Engineer: The target is a zinc ribbon domain-containing protein from Methanocella: MSELLAKVDMVAQSIELYEDELRIQLLMARKHVIPLKDIVDLEFRRAWFFLAGKLVVVYRENDTLKKVYLPFNFLVGRCVESLVAIMIERLAYVYGNKEAIEFLQMADDAGGMVQCPYCSSMISPEMLICPGCGTPKR

The starting nanobody, numbered sequentially, is: QVQLVESGGGLVQPGRSLRLSCAASGYDYDILLMAWYRQAPGKQRELVASILLNGTTRYADSVKGRFTISRDNGKNTVYLQMNSLKPEDTAVYYCNVFRRNYWGQGTQVTVSS

The two are predicted to dock like this:
Amino acid sequence: MSELLAKVDMVAQSIELYEDELRIQLLMARKHVIPLKDIVDLEFRRAWFFLAGKLVVVYRENDTLKKVYLPFNFLVGRCVESLVAIMIERLAYVYGNKEAIEFLQMADDAGGMVQCPYCSSMISPEMLICPGCGTPKR
Amino acid sequence: QVQLVESGGGLVQPGRSLRLSCAASGYDYDILLMAWYRQAPGKQRELVASILLNGTTRYADSVKGRFTISRDNGKNTVYLQMNSLKPEDTAVYYCNVFRRNYWGQGTQVTVSS
Repeated sequence: MSELLAKVDMVAQSIELYEDELRIQLLMARKHVIPLKDIVDLEFRRAWFFLAGKLVVVYRENDTLKKVYLPFNFLVGRCVESLVAIMIERLAYVYGNKEAIEFLQMADDAGGMVQCPYCSSMISPEMLICPGCGTPKR
Repeated sequence: QVQLVESGGGLVQPGRSLRLSCAASGYDYDILLMAWYRQAPGKQRELVASILLNGTTRYADSVKGRFTISRDNGKNTVYLQMNSLKPEDTAVYYCNVFRRNYWGQGTQVTVSS
């Protein structure tokens, strides 16, 4: 049984990090259970008093790339940040190395994602138009 | 456009110190991990030190106690304070950030009498 490493409970949503999977419950939505081995990218923005933070998890499911978006307020922001720090360390182990360097170096190769030259969004090479900024890929 | 600019390298005698800097620009989000790597001639590139957004650090065993990584989250800038330098620290030093697979020219550090 996978061990729970960290959890953040919010009013209508939660995020739980296990040794081998990430679980996200969103308001009025299906629970997301994402094996760590399927996570391709993470995007993070800290919460401020008047501006919600966000965590975006990009993952592979059935040969397609998907995203789950977790907004959070500043009251739980440090807890979410701590969970993400643990998750980064776990992702290094899941990819079969002890250091974050291979996870960083594998981002473009392992996930098949490329960086949009205009807005820096990570996008699938199959996309004709960047979903982040609308710019056609060349 | 994402850019990483390394600076602070040089030629120094053993036992001396250098401070490396790396500025990351072109990001519209907080960078979760910033790191320093080095590559000596004929060797593979290796992780030297890393620092997470929350300040958590990791070091290669060969540099623990001598090198200190730090970051300025407001500027997306990472630093490497290198003390008690040894000839085996001679390498080109690179910075990199979470989930990016591109490398600049780096900054040369040479430790020689």

Analyst: The complexes are modeled, so every structure and binding outcome here is a prediction, not a measurement.

Engineer: What does T56D do in the binder's CDR2?

Analyst: Predicted binding is weaker. Thr56 only grazes the target's Glu89, and aspartate may bring like charges together. The variant has no reliable pose, so that repulsion is an inference.

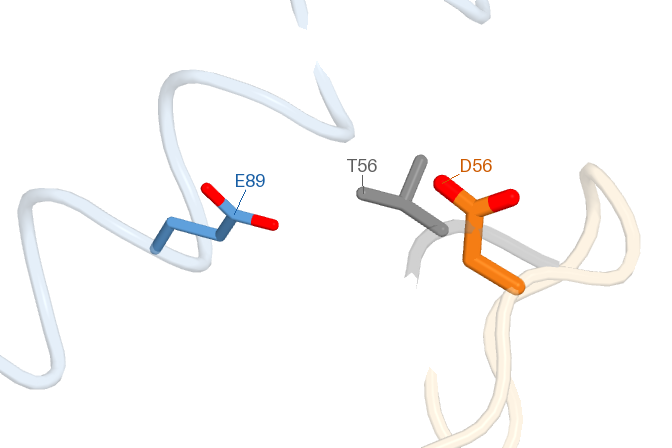
T56D near target Glu89, with the old side chain gray, the new one orange and target residues blue. In every panel, a dashed line is a polar contact in that particular model; the text goes by what most predictions agree on, which may be fewer bonds.

Engineer: What about N54Q+F98I?

Analyst: The calculation disfavors the pair. In CDR2, Asn54 brushes the target's Glu81, Ser82 and Ala85, while Phe98 in CDR3 packs against its Leu42, Ile88, Phe103 and Leu104. Isoleucine may cover that hydrophobic patch less well, but the pose is uncertain and neither edit is isolated.

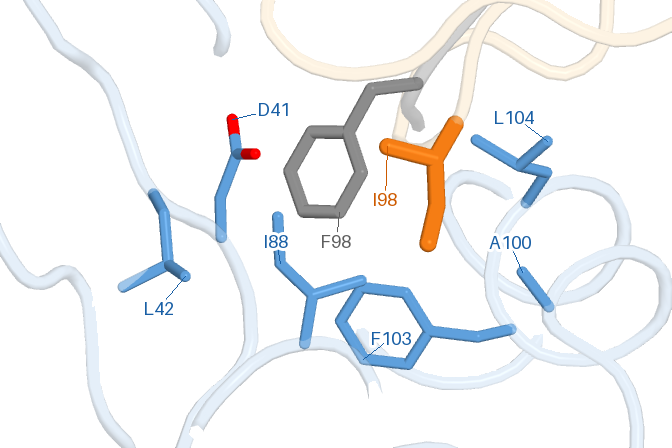
F98I laid onto the earlier pose, near target Leu42, Ile88, Phe103 and Leu104.

Engineer: And D30E+L32F in CDR1?

Analyst: Together they are expected to reduce affinity. Asp30 pairs backbones with the target's Phe44, and makes a salt bridge to its Arg46 and a hydrogen bond to that residue's backbone. Leu32 nestles among target Leu42, Phe44, Val84 and Ile88. Either larger replacement could disturb this fit, though no dependable pose shows how.

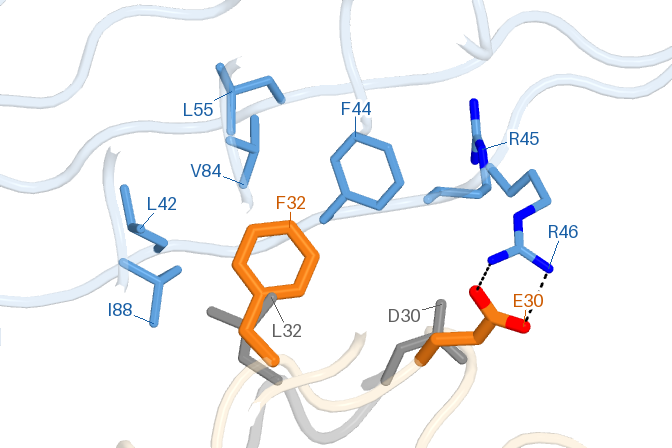
D30E+L32F beside target Leu42, Phe44, Arg46, Val84 and Ile88.

Engineer: How does D28T fare?

Analyst: It is computed to be unfavorable. Asp28, in CDR1, holds the target's Arg45 through a backbone hydrogen bond and a salt bridge. Neutral threonine cannot supply the charge, a plausible cost, although its placement is unresolved.

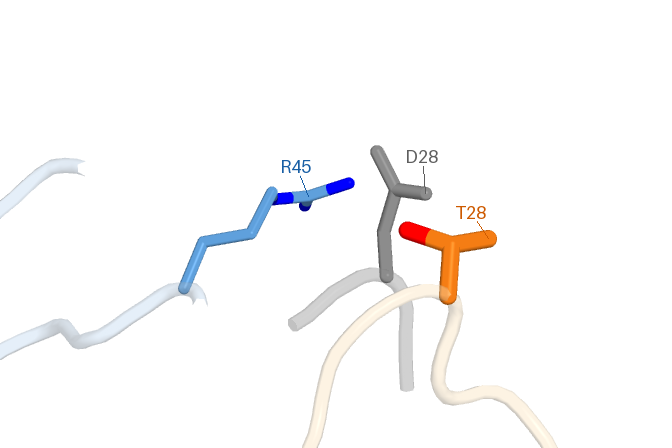
D28T laid onto the earlier pose, beside target Arg45.

Engineer: Does D28Q behave differently?

Analyst: It too is predicted to destabilize the complex, with no trustworthy pose. Glutamine is longer and can hydrogen-bond, but is also neutral. Both results suggest that an acid suits the position facing target Arg45.

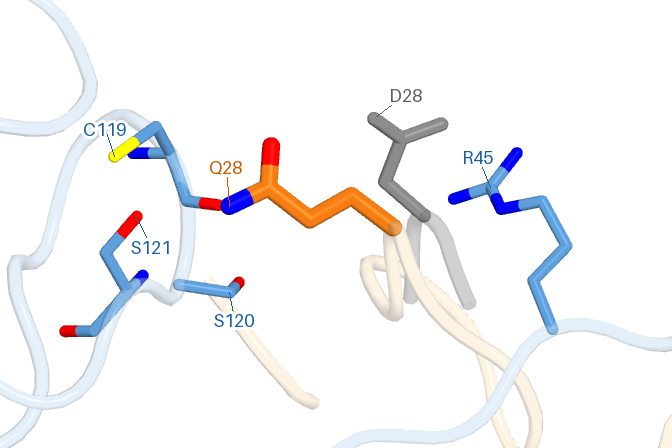
D28Q laid onto the earlier pose, near target Arg45 and Ser120.

Engineer: What happens with L53I in CDR2?

Analyst: Predicted binding is stronger, making this the current lead. Leu53 rests on the target's Phe44, Arg46 and Glu81. Ile53 keeps the first two and adds a backbone hydrogen bond to Arg46. The pose shifts: binder Tyr29 bonds to target Glu43, Leu52 reaches Glu89 and Asn54 packs on Ala85, while binder Asn101 loses its packing on Asp108. Branching nearer the backbone may seat the loop better.

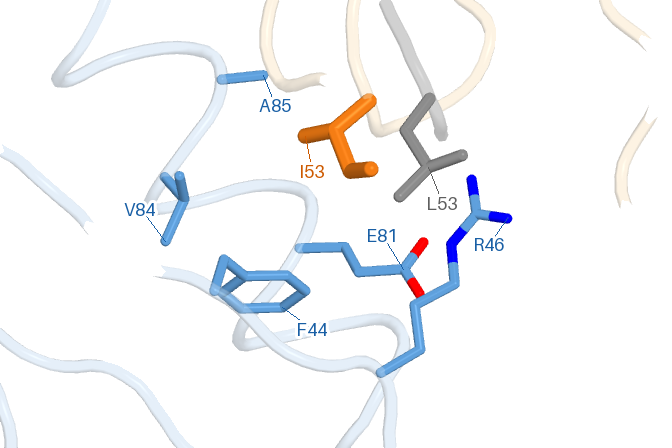
L53I beside target Phe44, Arg46 and Glu81.

Engineer: What does L52Y do to that design?

Analyst: It is expected to enhance affinity and joins Ile53 in the current lead. Like leucine, Tyr52 lies against the target's helical Ala85, Ile88 and Glu89, but it also hydrogen-bonds to Glu89. A ring with a polar tip seems suited to a hydrophobic surface with an acidic edge. As the pose adjusts, binder Asn54 trades packing on Ala85 for a hydrogen bond to Ser82, Arg99 packs on Asp41, and Tyr29 leaves Glu43.

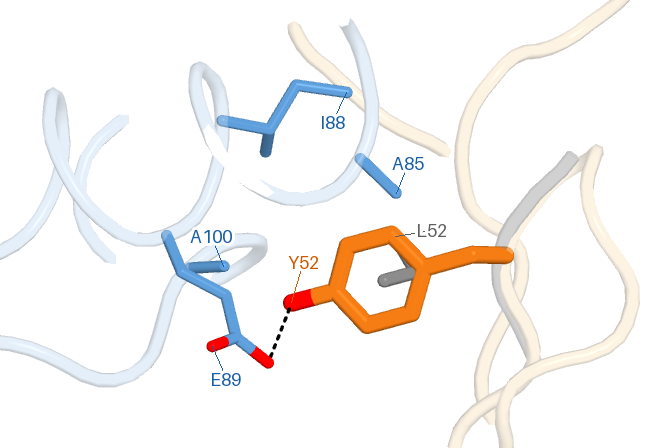
L52Y with the old binder laid onto the new pose, near target Ala85, Ile88 and Glu89.

Engineer: And Y52F?

Analyst: The calculation strongly disfavors it. Phenylalanine keeps the ring but lacks the hydroxyl that bonds to target Glu89. The pose is uncertain, but the comparison suggests that tyrosine's advantage depends on that hydroxyl.

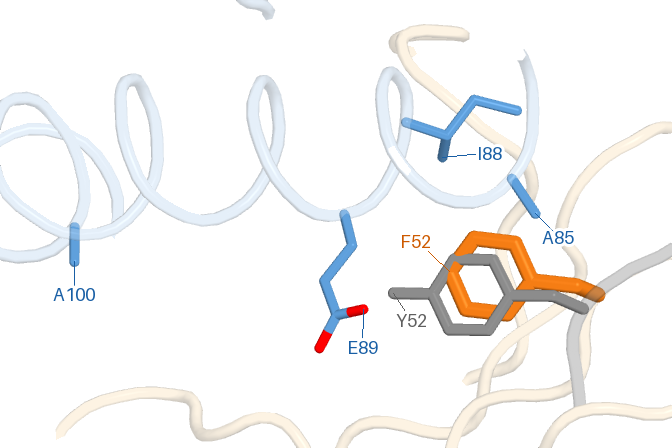
Y52F beside target Ala85, Ile88 and Glu89.

Engineer: How does L32P+F98W compare with the current lead?

Analyst: Predicted binding is weaker. Of Leu32's hydrophobic partners on the target, Pro32 keeps only Ile88, losing Leu42, Phe44 and Val84. Trp98 retains phenylalanine's contacts with Leu42, Ile88 and Phe103 and adds Asp41, while binder Tyr29 regains Glu43. The lost packing makes proline the likelier cause, though the edits come together.

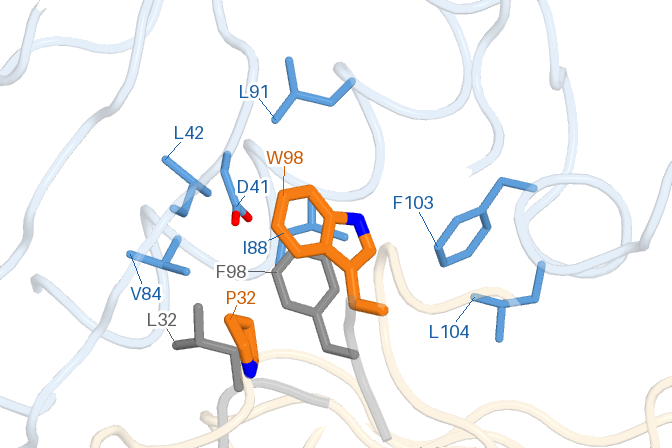
L32P+F98W near target Asp41, Leu42, Val84, Ile88 and Phe103.

Engineer: What about I53M+R58Y, both in CDR2?

Analyst: They are predicted to destabilize the complex greatly. In the current lead, Ile53 fits against target Phe44, Arg46 and Glu81, and Arg58 forms a salt bridge with Glu89. Tyrosine removes that charge, and flexible methionine may fit less snugly. Without a credible pose, their shares are unclear.

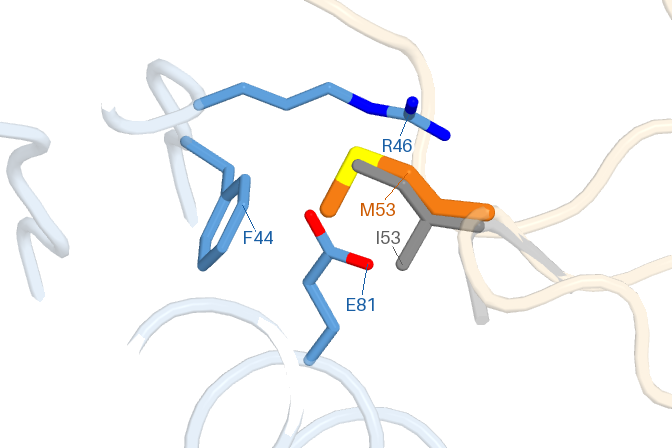
I53M laid onto the earlier pose, near target Phe44, Arg46 and Glu81.

Engineer: What does R99T do in CDR3?

Analyst: It is computed to be highly unfavorable. Arg99 forms a salt bridge with the target's Asp41 and hydrogen-bonds to the Val40 backbone, whereas short, neutral Thr99 just packs on Leu42. The binder shifts: Phe98 exchanges Leu42 and Phe103 for Ala92, and Asn54 loses its bond to Ser82. Tyr29 bonds to Glu43 again, apparently too little compensation.

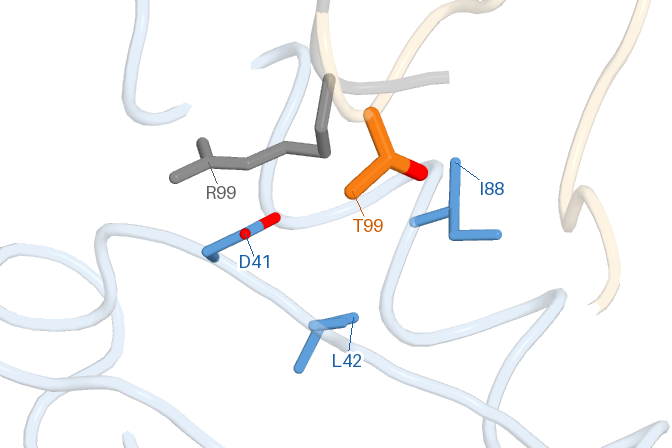
R99T with the old binder laid onto the new pose, near target Asp41, Leu42 and Ile88.

Engineer: And N54Q+R99S?

Analyst: Predicted binding is much weaker, and the placement is unreliable. Serine, like threonine, lacks arginine's reach and charge for target Asp41. Lengthening Asn54 may also upset its bond to Ser82, but glutamine never appears alone here, so its effect is unknown.

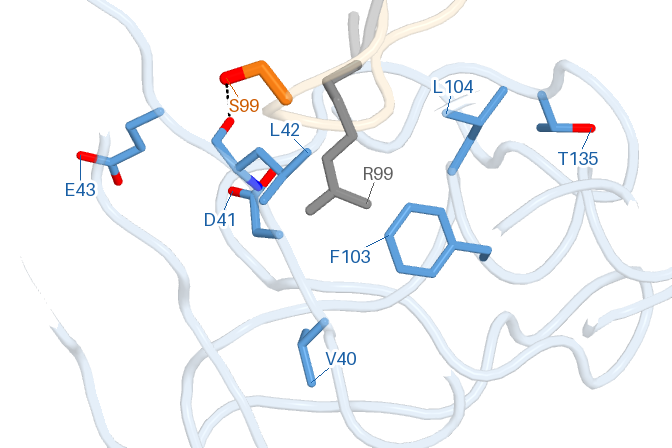
R99S near target Val40, Asp41 and Leu42.

Engineer: What comes of D28W?

Analyst: It is expected to reduce affinity sharply. Asp28 makes a backbone hydrogen bond to target Arg45, which Trp28 scarcely touches. In the shifted pose, binder Tyr29 packs on Glu43, but Arg99 loses its packing on Asp41. A bulky neutral ring seems a poor substitute for a small acid.

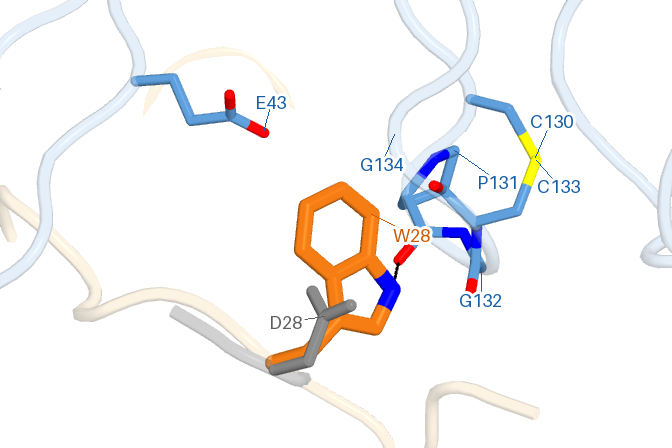
D28W with the old binder laid onto the new pose, near target Glu43, Pro131 and Gly132.

Engineer: How about N96Y+V97I in CDR3?

Analyst: The calculation disfavors them. The original residues lightly touch the target's Ile101 and Gln105, and neither replacement keeps a steady contact. The pose moves, with binder Tyr29 gaining Glu43 and Phe44 while Arg99 loses packing on Asp41. These contacts don't clearly explain the result.

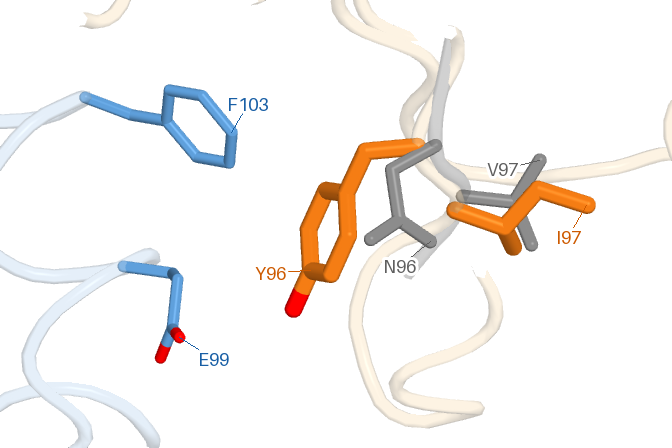
N96Y+V97I with the old binder laid onto the new pose, near target Glu99 and Phe103.

Engineer: What is the outcome for D30L?

Analyst: It is computed to be very unfavorable. Asp30 pairs backbones with target Phe44 and bonds to the Arg46 backbone. Leucine is similar in shape, but its side chain cannot hydrogen-bond or complement arginine's charge. That is a likely explanation, though the variant has no settled pose.

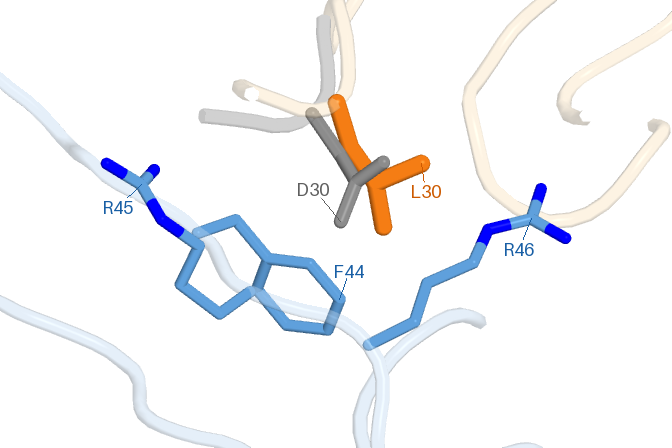
D30L laid onto the earlier pose, beside target Phe44, Arg45 and Arg46.

Engineer: And Y59K+F98W?

Analyst: The pair is predicted to stabilize the complex and becomes the current lead. In CDR2, Tyr59 has no steady contact, and Lys59 only skims target Phe103 and Ala107. Trp98 keeps Leu42 and Ile88 and trades Phe103 for Leu91. With the pose shifted, the binder's framework Leu47 takes up Phe103, and Tyr29 bonds to Glu43. The larger ring may suit the hydrophobic patch while Leu32 is present, but neither edit can take sole credit.

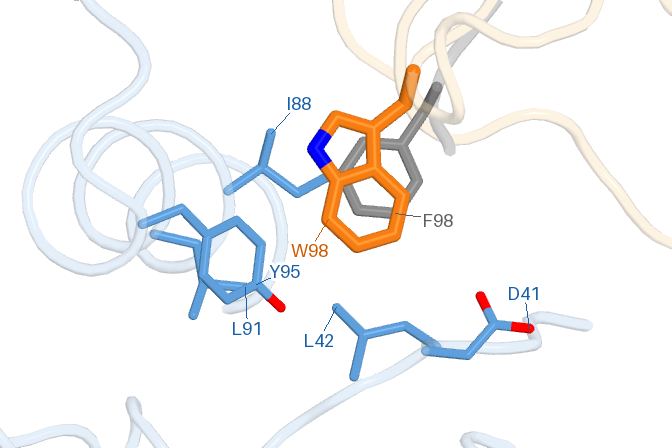
F98W with the old binder laid onto the new pose, near target Leu42, Ile88 and Leu91.

Engineer: Which design is best overall?

Analyst: This one, carrying L52Y+L53I+Y59K+F98W, with a confidently modeled interface and far stronger predicted binding than the start: QVQLVESGGGLVQPGRSLRLSCAASGYDYDILLMAWYRQAPGKQRELVASIYINGTTRKADSVKGRFTISRDNGKNTVYLQMNSLKPEDTAVYYCNVWRRNYWGQGTQVTVSS

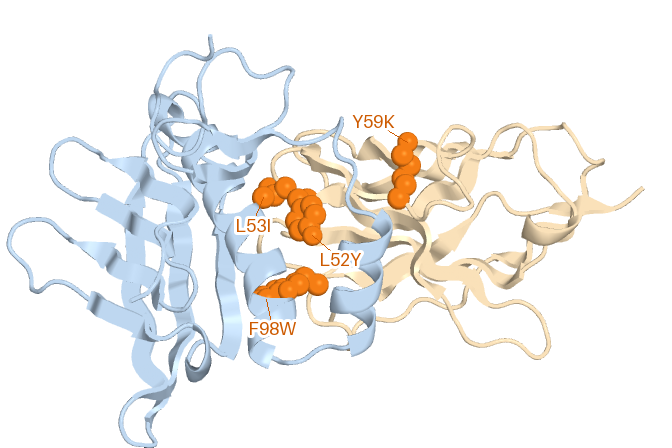
The final complex, with the target pale blue, the binder pale orange and side chains that differ from the start as orange spheres.

Engineer: What does this target want from a binder?

Analyst: The predictions favor hydrophobic packing bordered by well-matched polar groups. Binder Leu32 and Trp98 cover the patch around target Leu42 and Ile88, Ile53 fits against Phe44 and Arg46, and Leu47 meets Phe103. Along the target's strand and adjoining loop, the favored residues are aspartates at binder positions 28 and 30, near Arg45 and Arg46, with Tyr29 bonding to Glu43. On the helix, target Glu89 pairs with Tyr52's hydroxyl and Arg58's charge, and Ser82 with Asn54. Arginine is also favored at binder position 99, although its earlier bridge to Asp41 is not evident in the final interface.

The calculations argue against neutral replacements for those aspartates, removing Tyr52's hydroxyl, an acid at position 56 and a short neutral residue at 99. Proline at 32 and losing Arg58 also look unfavorable, though that evidence comes only from paired edits.